# Minibinder replacements against a cyanobacterial peptide ABC transporter substrate-binding protein

The target is a peptide ABC transporter substrate-binding protein from Cyanobacteriota, possibly a single domain of it.

Target sequence: MAQEFVSVSTDAPLPSVASQMQPPAPPNRECLKHILIGSPQVVRSTIHNLHVRGYAEVTAWSPLQPTTNPGEVMSVLLRYVVRE

Starting minibinder: SARSLAWAKGVANAIAYHGMSADEAKEFIAQALGPYLSPELLEDLRREVEKDPSLQRFYELSKEVYRALNQ

The predicted pose of the binder on its target:
Amino acid sequence: MAQEFVSVSTDAPLPSVASQMQPPAPPNRECLKHILIGSPQVVRSTIHNLHVRGYAEVTAWSPLQPTTNPGEVMSVLLRYVVRE
Amino acid sequence: SARSLAWAKGVANAIAYHGMSADEAKEFIAQALGPYLSPELLEDLRREVEKDPSLQRFYELSKEVYRALNQ
């Protein structure tokens, strides 16, 4: 949470320590959540293809978790993207 | 249902794997689990915590999301 804006009058704008005149959060980052659901073979193949394309590391996806549907698994990737 | 519980546990697994903050996790729970959140699912989760205490945080966050969606 943005927390303390206040009190540190010591730091001049010169160092631009942003804590007082701050530009707000520059978090131009948004979280894109990816959920893959399917057979293990298709999910793994998709993860591999995305890796080959440079989209994400294979290990960035959560471990495959079975669902109650026979032969179905899920996996989740978070990617933080810069909002333009 | 048993399908909803399995899905919820997959969501919990992803939250833990990615080390989501409470705010990130609640957002994810609302998006991925919100359509399935019900008193029945929450009771199933409460029972699951008795078997697997590592689910406690996920259960508490799921309750918070449920309340927020039903206010």
């Amino acid at each position: 949470m943005a927390q303390e804006f206040v009190s540190v009058s010591t730091d001049a704008p010169l160092p631009s320590v942003a804590s007082q005149m701050q530009p707000p959060a520059p978090p131009n980052r948004e979280c894109l959540k990816h959920i893959l659901i399917g057979s293990p073979q298709v999910v793994r193949s998709t993860i591999h293809n995305l890796h080959v394309r440079g989209y994400a590391e294979v290990t960035a996806w959560s471990p495959l978790q079975p669902t109650t549907n026979p032969g179905e698994v899920m996996s989740v990737l978070l990617r933080y993207v810069v909002r333009e | 249902s048993a399908r909803s519980l399995a899905w919820a546990k997959g969501v919990a697994n992803a939250i833990a794997y990615h080390g989501m903050s409470a705010d990130e996790a609640k957002e994810f729970i609302a998006q991925a689990l919100g359509p399935y959140l019900s008193p029945e699912l929450l009771e199933d989760l409460r029972r699951e915590v008795e078997k697997d205490p590592s689910l406690q945080r996920f259960y508490e966050l799921s309750k918070e999301v449920y309340r927020a969606l039903n206010q």

All structures and binding effects described here are inferred by computation, not observed in experiments.

1. N13D replaces an asparagine in the binder's first helix that only grazes target S62, P63 and Q65. Computed binding is about unchanged, and the starting design remains the incumbent. D13 hydrogen-bonds to and rests against target Q65, while binder Y36 gains target T68 and binder W7 loses target I37, with no evident net benefit.

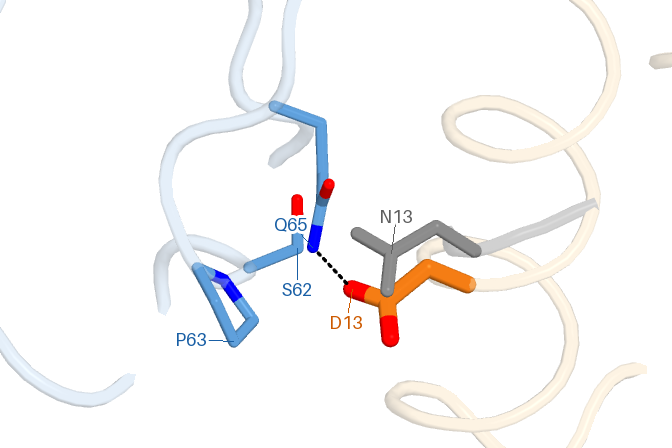
N13D beside target S62, P63 and Q65, with the old side chain gray, the new one orange and target residues blue. Only one of the repeated predictions is pictured each time, with dashes for its possible hydrogen bonds; only those that persist from model to model count as bonds in the text.

2. D44E lengthens an acidic side chain in binder helix 3 that has no lasting contact with the target. The predicted effect is neutral, and the replacement is dropped. E44 also stays off the target and keeps the same charge, which probably explains the indifference.

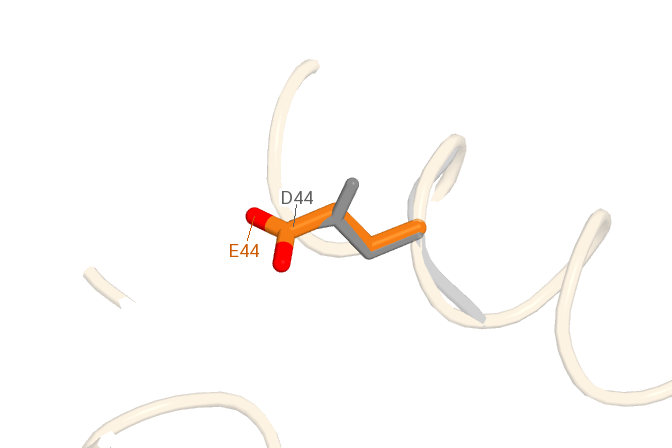
D44E, with the old binder laid onto the new pose and no target residue close enough to draw.

3. V11Y puts a large aromatic in place of a helix 1 valine that lightly touches target M74. Computed binding goes down, so V11 stays. The model cannot place this design on the target with confidence; tyrosine may be too large for the space.

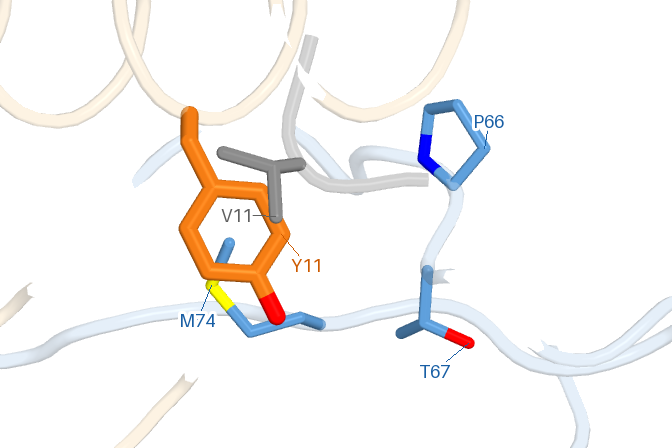
V11Y with target P66, T67 and M74.

4. A32M extends a helix 2 alanine that makes no consistent target contact. The replacement is predicted to boost binding greatly, and this design becomes the incumbent. M32 lies against target I35, suggesting that its long, flexible side chain covers a hydrophobic strand surface beyond alanine's reach. The binder also shifts, which may contribute: its Y36 meets target T68, its W7 leaves target I37, and its Q31 loses a hydrogen bond to target K33.

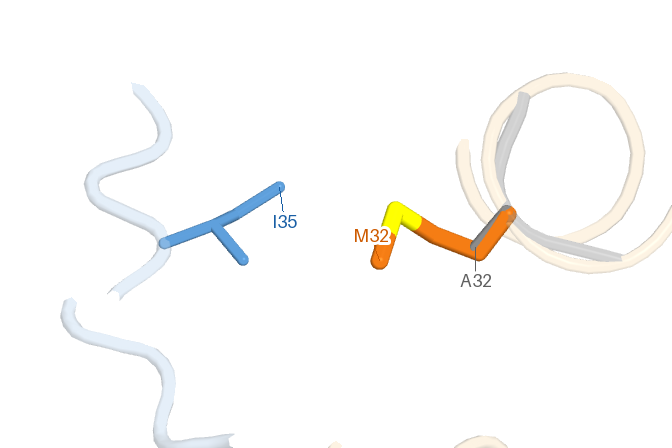
A32M with target I35, the old binder laid onto the new pose.

5. V11A trims the binder valine that brushes target M74. This design is less likely to bind, by the model, and is set aside. A11 still brushes M74, and binder Q31 regains its hydrogen bond to target K33, so the contacts do not explain the decline. With tyrosine also disfavored, valine may simply be the size that suits the local packing.

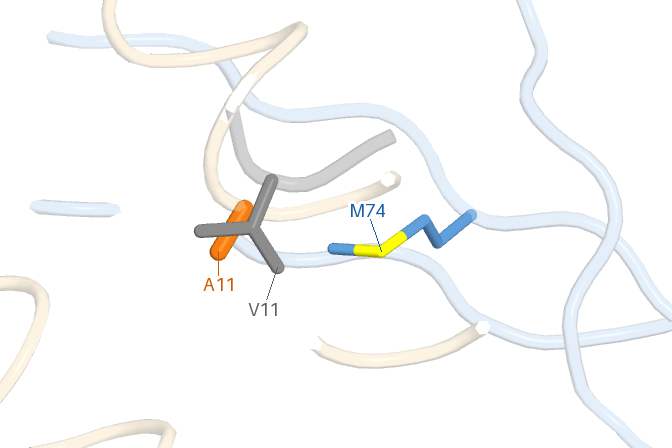
V11A with target M74.

6. Y17H changes a helix 1 tyrosine that hydrogen-bonds to the backbone of target T59 and lies against the target loop at W61, S62 and P63. The predicted effect is negative, and Y17 is retained. H17 hydrogen-bonds to the target backbone at T59, A60 and W61 and contacts A60 through P63. The added bonds may not repay the cost of shedding water, or the smaller ring may cover the loop less well.

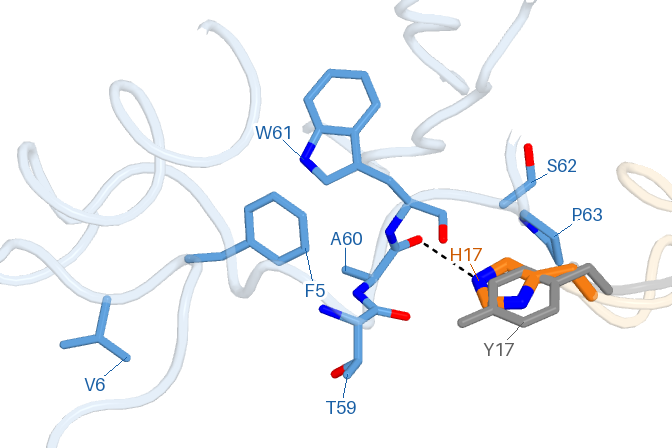
Y17H with target residues including T59, A60, W61, S62 and P63.

7. G19N adds a side chain in the loop after binder helix 1, where glycine has no persistent target contact. Computed binding goes up, and N19 joins M32 in the incumbent. N19 has no persistent contact either, leaving the gain unexplained by the interface. Asparagine tolerates many of the turn conformations that glycine adopts and might steady this loop.

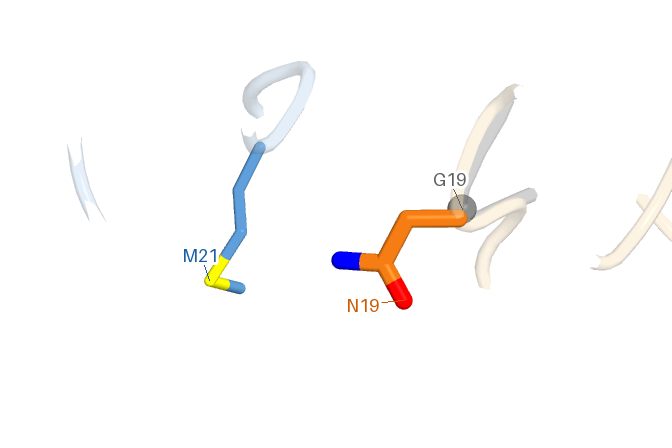
G19N with target M21.

8. A14I enlarges a helix 1 alanine that sits against target V76. The replacement is computed to be favorable and is carried forward. I14 keeps V76 and reaches target S62 and Q65, while binder M32 picks up target M74. The branched side chain plausibly fills space between the target's strand and loop that alanine leaves open.

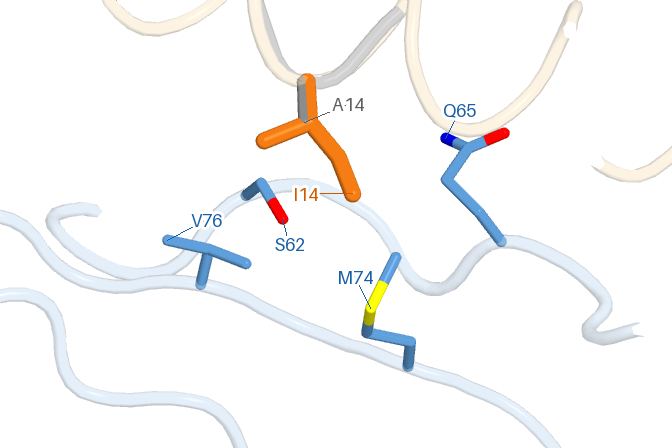
A14I with target S62, Q65, M74 and V76, the old binder laid onto the new pose.

9. R67E reverses a charge in binder helix 4, at a position with no regular target contact. Predicted binding holds about level, so the incumbent stands. E67 does not engage the target either. Binder H18 loses its packing against target V76 and binder Y36 its hydrogen bond to target T68, apparently at little cost.

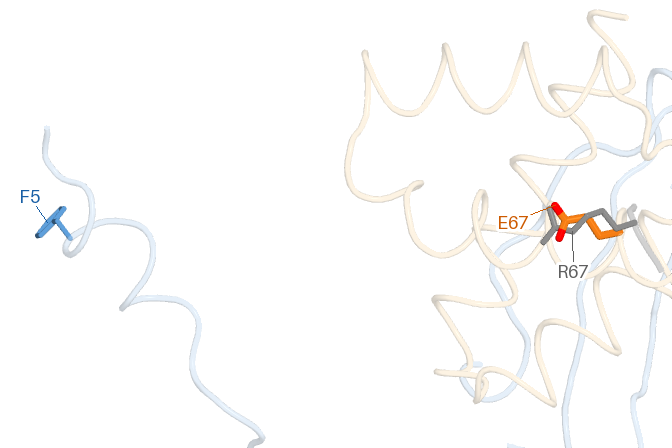
R67E with target F5.

10. R3F replaces an arginine near the start of helix 1 that hydrogen-bonds to the backbone of target T68. This is predicted to diminish binding, and R3 stays. F3 finds no stable contact. Its ring cannot donate that hydrogen bond, so the binder likely gives up a polar hold on the loop for nothing in return.

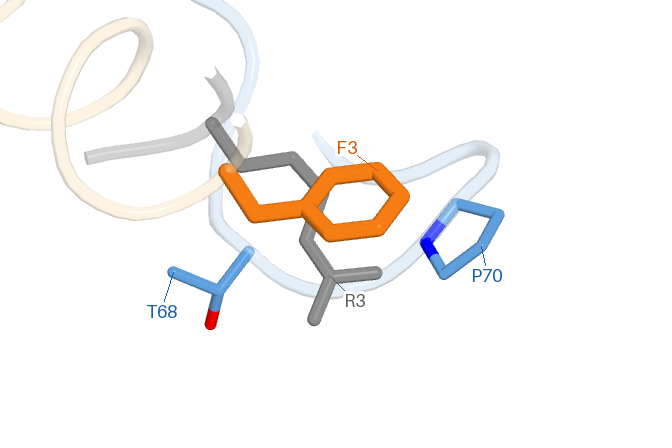
R3F with target T68 and P70.

11. G10P exchanges a helix 1 glycine that skims target Q65 for proline. Computed binding hardly moves, and G10 is kept. P10 nestles against target Q65 and P66, but binder Y36 loses both its hydrogen bond and its packing with target T68. These changes may offset each other, and proline may also strain the helix.

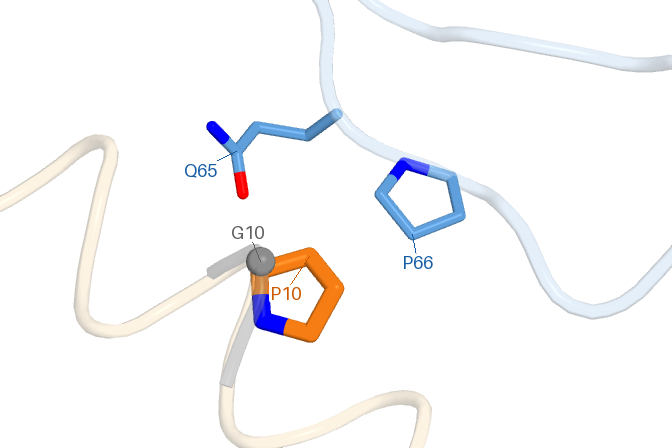
G10P with target Q65 and P66.

12. I14T substitutes a smaller, more polar branched residue for the isoleucine that contacts target S62, Q65 and V76. The design is more likely to bind, by the model, and becomes the incumbent. T14 packs only against V76, and binder F28 takes over from M32 in contacting target M74. Since threonine and isoleucine both outrank alanine, a compact branched shape may matter more here than the extent of contact.

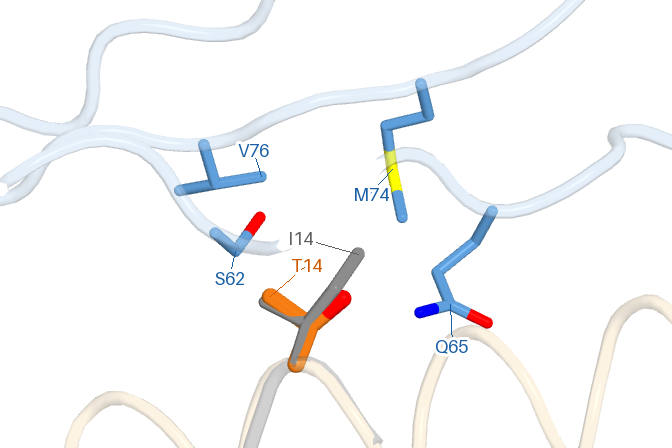
I14T with target S62, Q65, M74 and V76.

13. T14R brings a long, charged side chain to the binder position resting on target V76. Computed binding goes down sharply, and T14 remains. No reliable pose emerges. A likely cause is that arginine neither fits this partly hydrophobic space nor finds a partner for its charge.

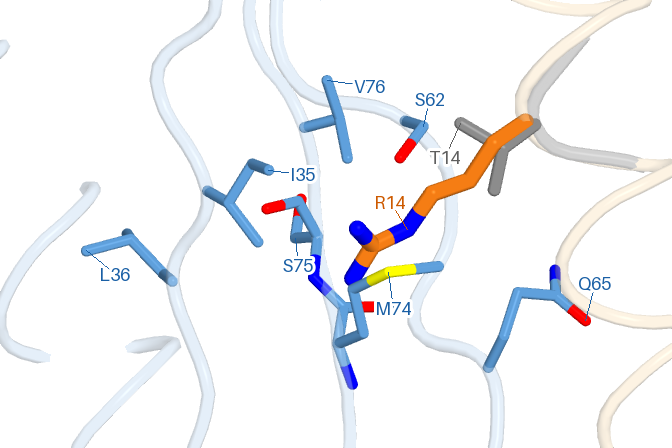
T14R laid onto the earlier design's pose, with target residues including I35, S62, Q65, M74 and V76.

14. G10Y places an aromatic ring where the binder's glycine makes glancing contact with target Q65 and M74. The predicted effect is strongly negative, leaving the incumbent in place. The model settles on no trustworthy arrangement of the complex. Helix 1 probably passes too close to the target here for tyrosine, although the compact proline is tolerated.

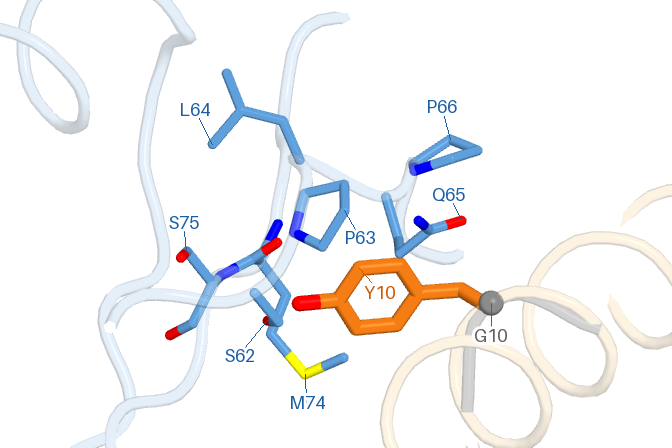
G10Y laid onto the earlier design's pose, with target residues including Q65, P66 and M74.

15. T14F+Q31W introduces two aromatics, replacing the threonine on target V76 and a helix 2 glutamine that faintly touches target K33 and I35. The pair is computed to be highly unfavorable, and neither is kept. The binder's placement becomes uncertain. Crowding at position 14 would agree with the arginine result, but neither replacement is tested alone.

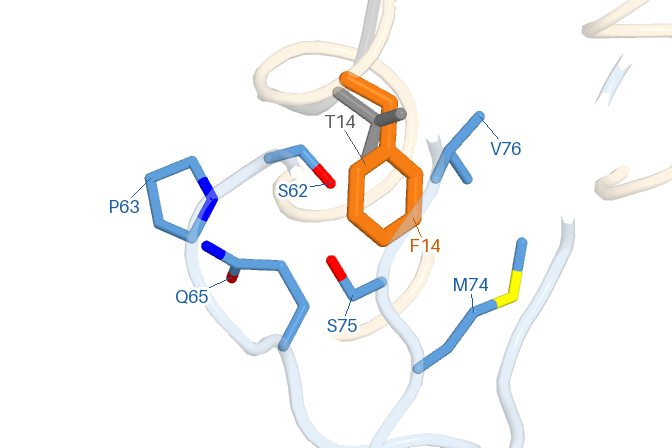
T14F with target S62, P63, Q65, M74, S75 and V76.

16. G10I+Q31D changes two binder residues with only marginal contacts, the glycine near target Q65 and M74 and the glutamine near target K33 and I35. Together they are predicted to diminish binding severely, and the incumbent stands. I10 meets Q65 through packing and a backbone hydrogen bond, while D31 just reaches K33. Binder F28 loses target M74, and binder Y36 lets go of target T68. Bulk at position 10 may disturb the fit, though the aspartate could share the blame.

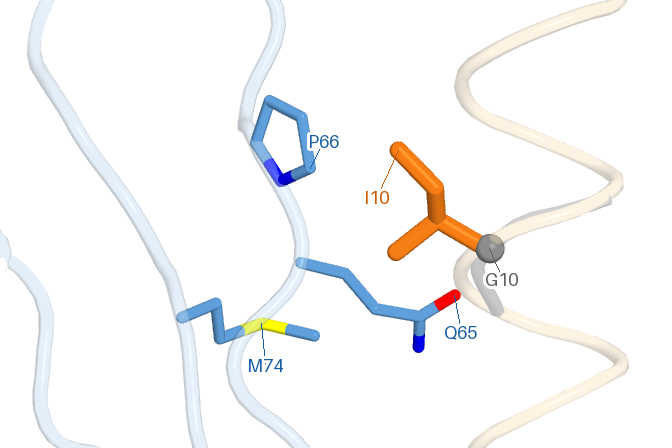
G10I with target Q65, P66 and M74, the old binder laid onto the new pose.

17. W7E puts an acid in place of the helix 1 tryptophan that lies across target P66, T67, T68 and M74. By the model, this design is far less likely to bind, and it is discarded. It has no dependable pose. Glutamate presumably removes needed nonpolar cover and brings a charge next to the target's methionine.

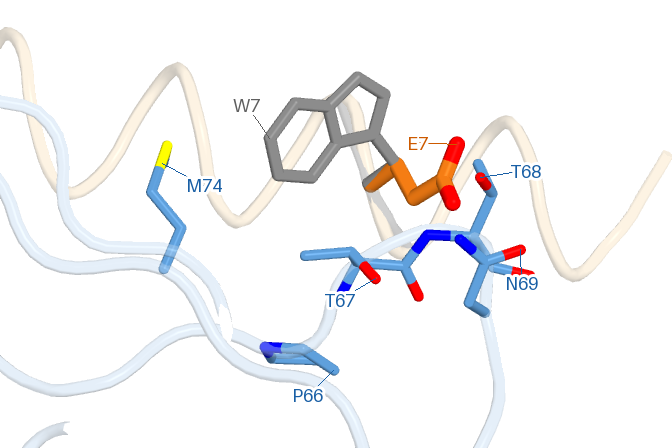
W7E laid onto the earlier design's pose, with target P66, T67, T68, N69 and M74.

18. W7M+T14I replaces that same tryptophan, on target P66 through T68 and M74, together with the threonine on target V76. The predicted effect is positive, and both enter the incumbent. M7 keeps T67, T68 and M74, I14 contacts target S62, Q65, M74 and V76, and binder F28 releases M74. This design differs from design 8 only by W7M and outranks its successor, which suggests that methionine is preferred when I14 is present. A slimmer side chain may let both settle around M74, but M7 with T14 is untested.

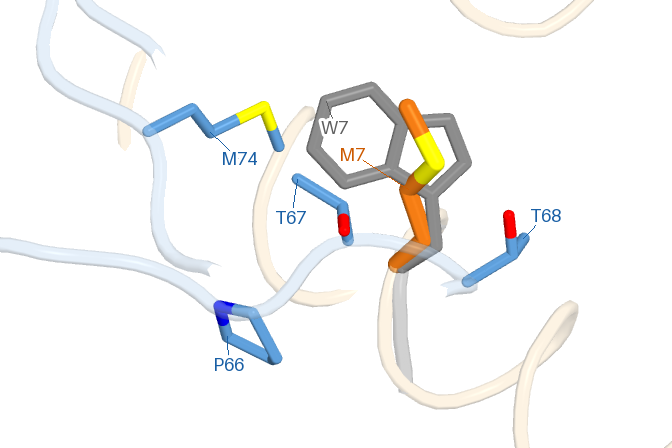
W7M with target P66, T67, T68 and M74, the old binder laid onto the new pose.

19. G10Y, now alongside M7 and I14, replaces the glycine that still grazes target Q65 and M74. Computed binding goes down steeply, and G10 stays. Y10 presses against target Q65 and P66, but the binder moves: its R3, N13 and M32 lose their packing with target T68, Q65 and I35, respectively. The ring seems to win local contact by displacing the wider interface.

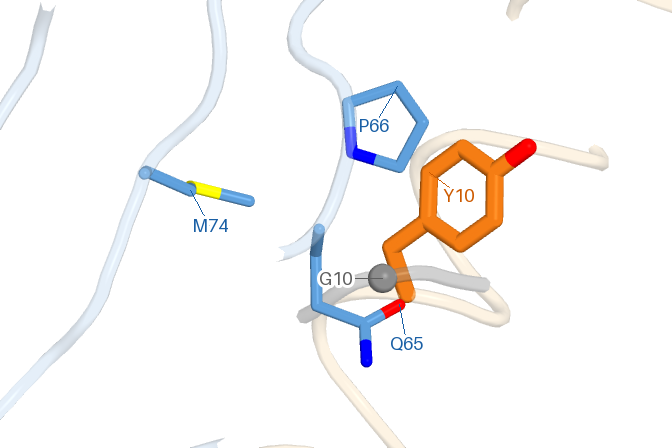
G10Y with target Q65, P66 and M74.

The best design overall is design 18, which carries W7M+A14I+G19N+A32M relative to the start. It is far more likely to bind than the starting design, by the model, and its interface is predicted with confidence.

Final sequence: SARSLAMAKGVANIIAYHNMSADEAKEFIAQMLGPYLSPELLEDLRREVEKDPSLQRFYELSKEVYRALNQ

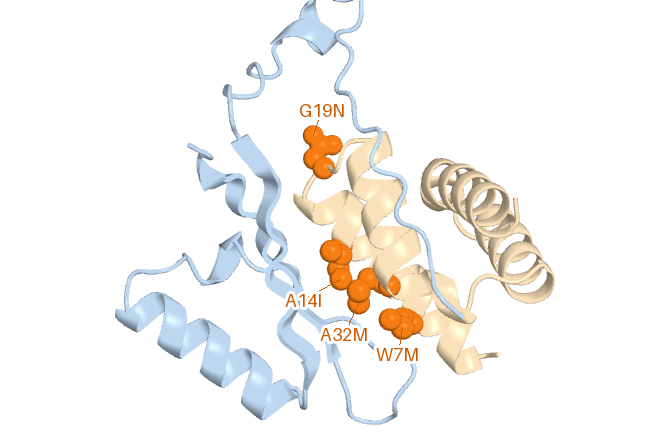
The whole final complex, with the target pale blue, the binder pale orange and side chains that differ from the start as orange spheres.

The predictions favor a binder whose first two helices cover the target's hydrophobic strand residues I35, M74, V76 and L78. Methionine at binder position 32, reaching I35, gives the largest single gain. Position 14 favors a compact branched side chain over V76, either threonine or isoleucine. Position 7 favors a nonpolar one against M74 and the neighboring target loop, with M7 and I14 the best pairing tried. Binder F28 on V76 and M20 on L78 complete the patch, though neither is varied.

Around this patch, the predictions favor keeping binder Y17 against target T59 and W61 through P63, R3 by target T68, valine at position 11 and asparagine at loop position 19. The modelled rim also has hydrogen bonds from binder N13, H18, E24, Q31 and Y36 to target Q65, the V76 backbone, Y80, K33 and T68, respectively, and a salt bridge from binder E27 to K33. Their individual worth is not established.

The predictions disfavor tyrosine at binder positions 10 and 11, glutamate at 7 and arginine at 14. Position 10 is best left compact, and an aromatic at 14 is suspect, although it is tried only in a pair. The replacements at 44 and 67, off the interface, bring no computed benefit, and extra hydrogen bonds alone do not signal a better design.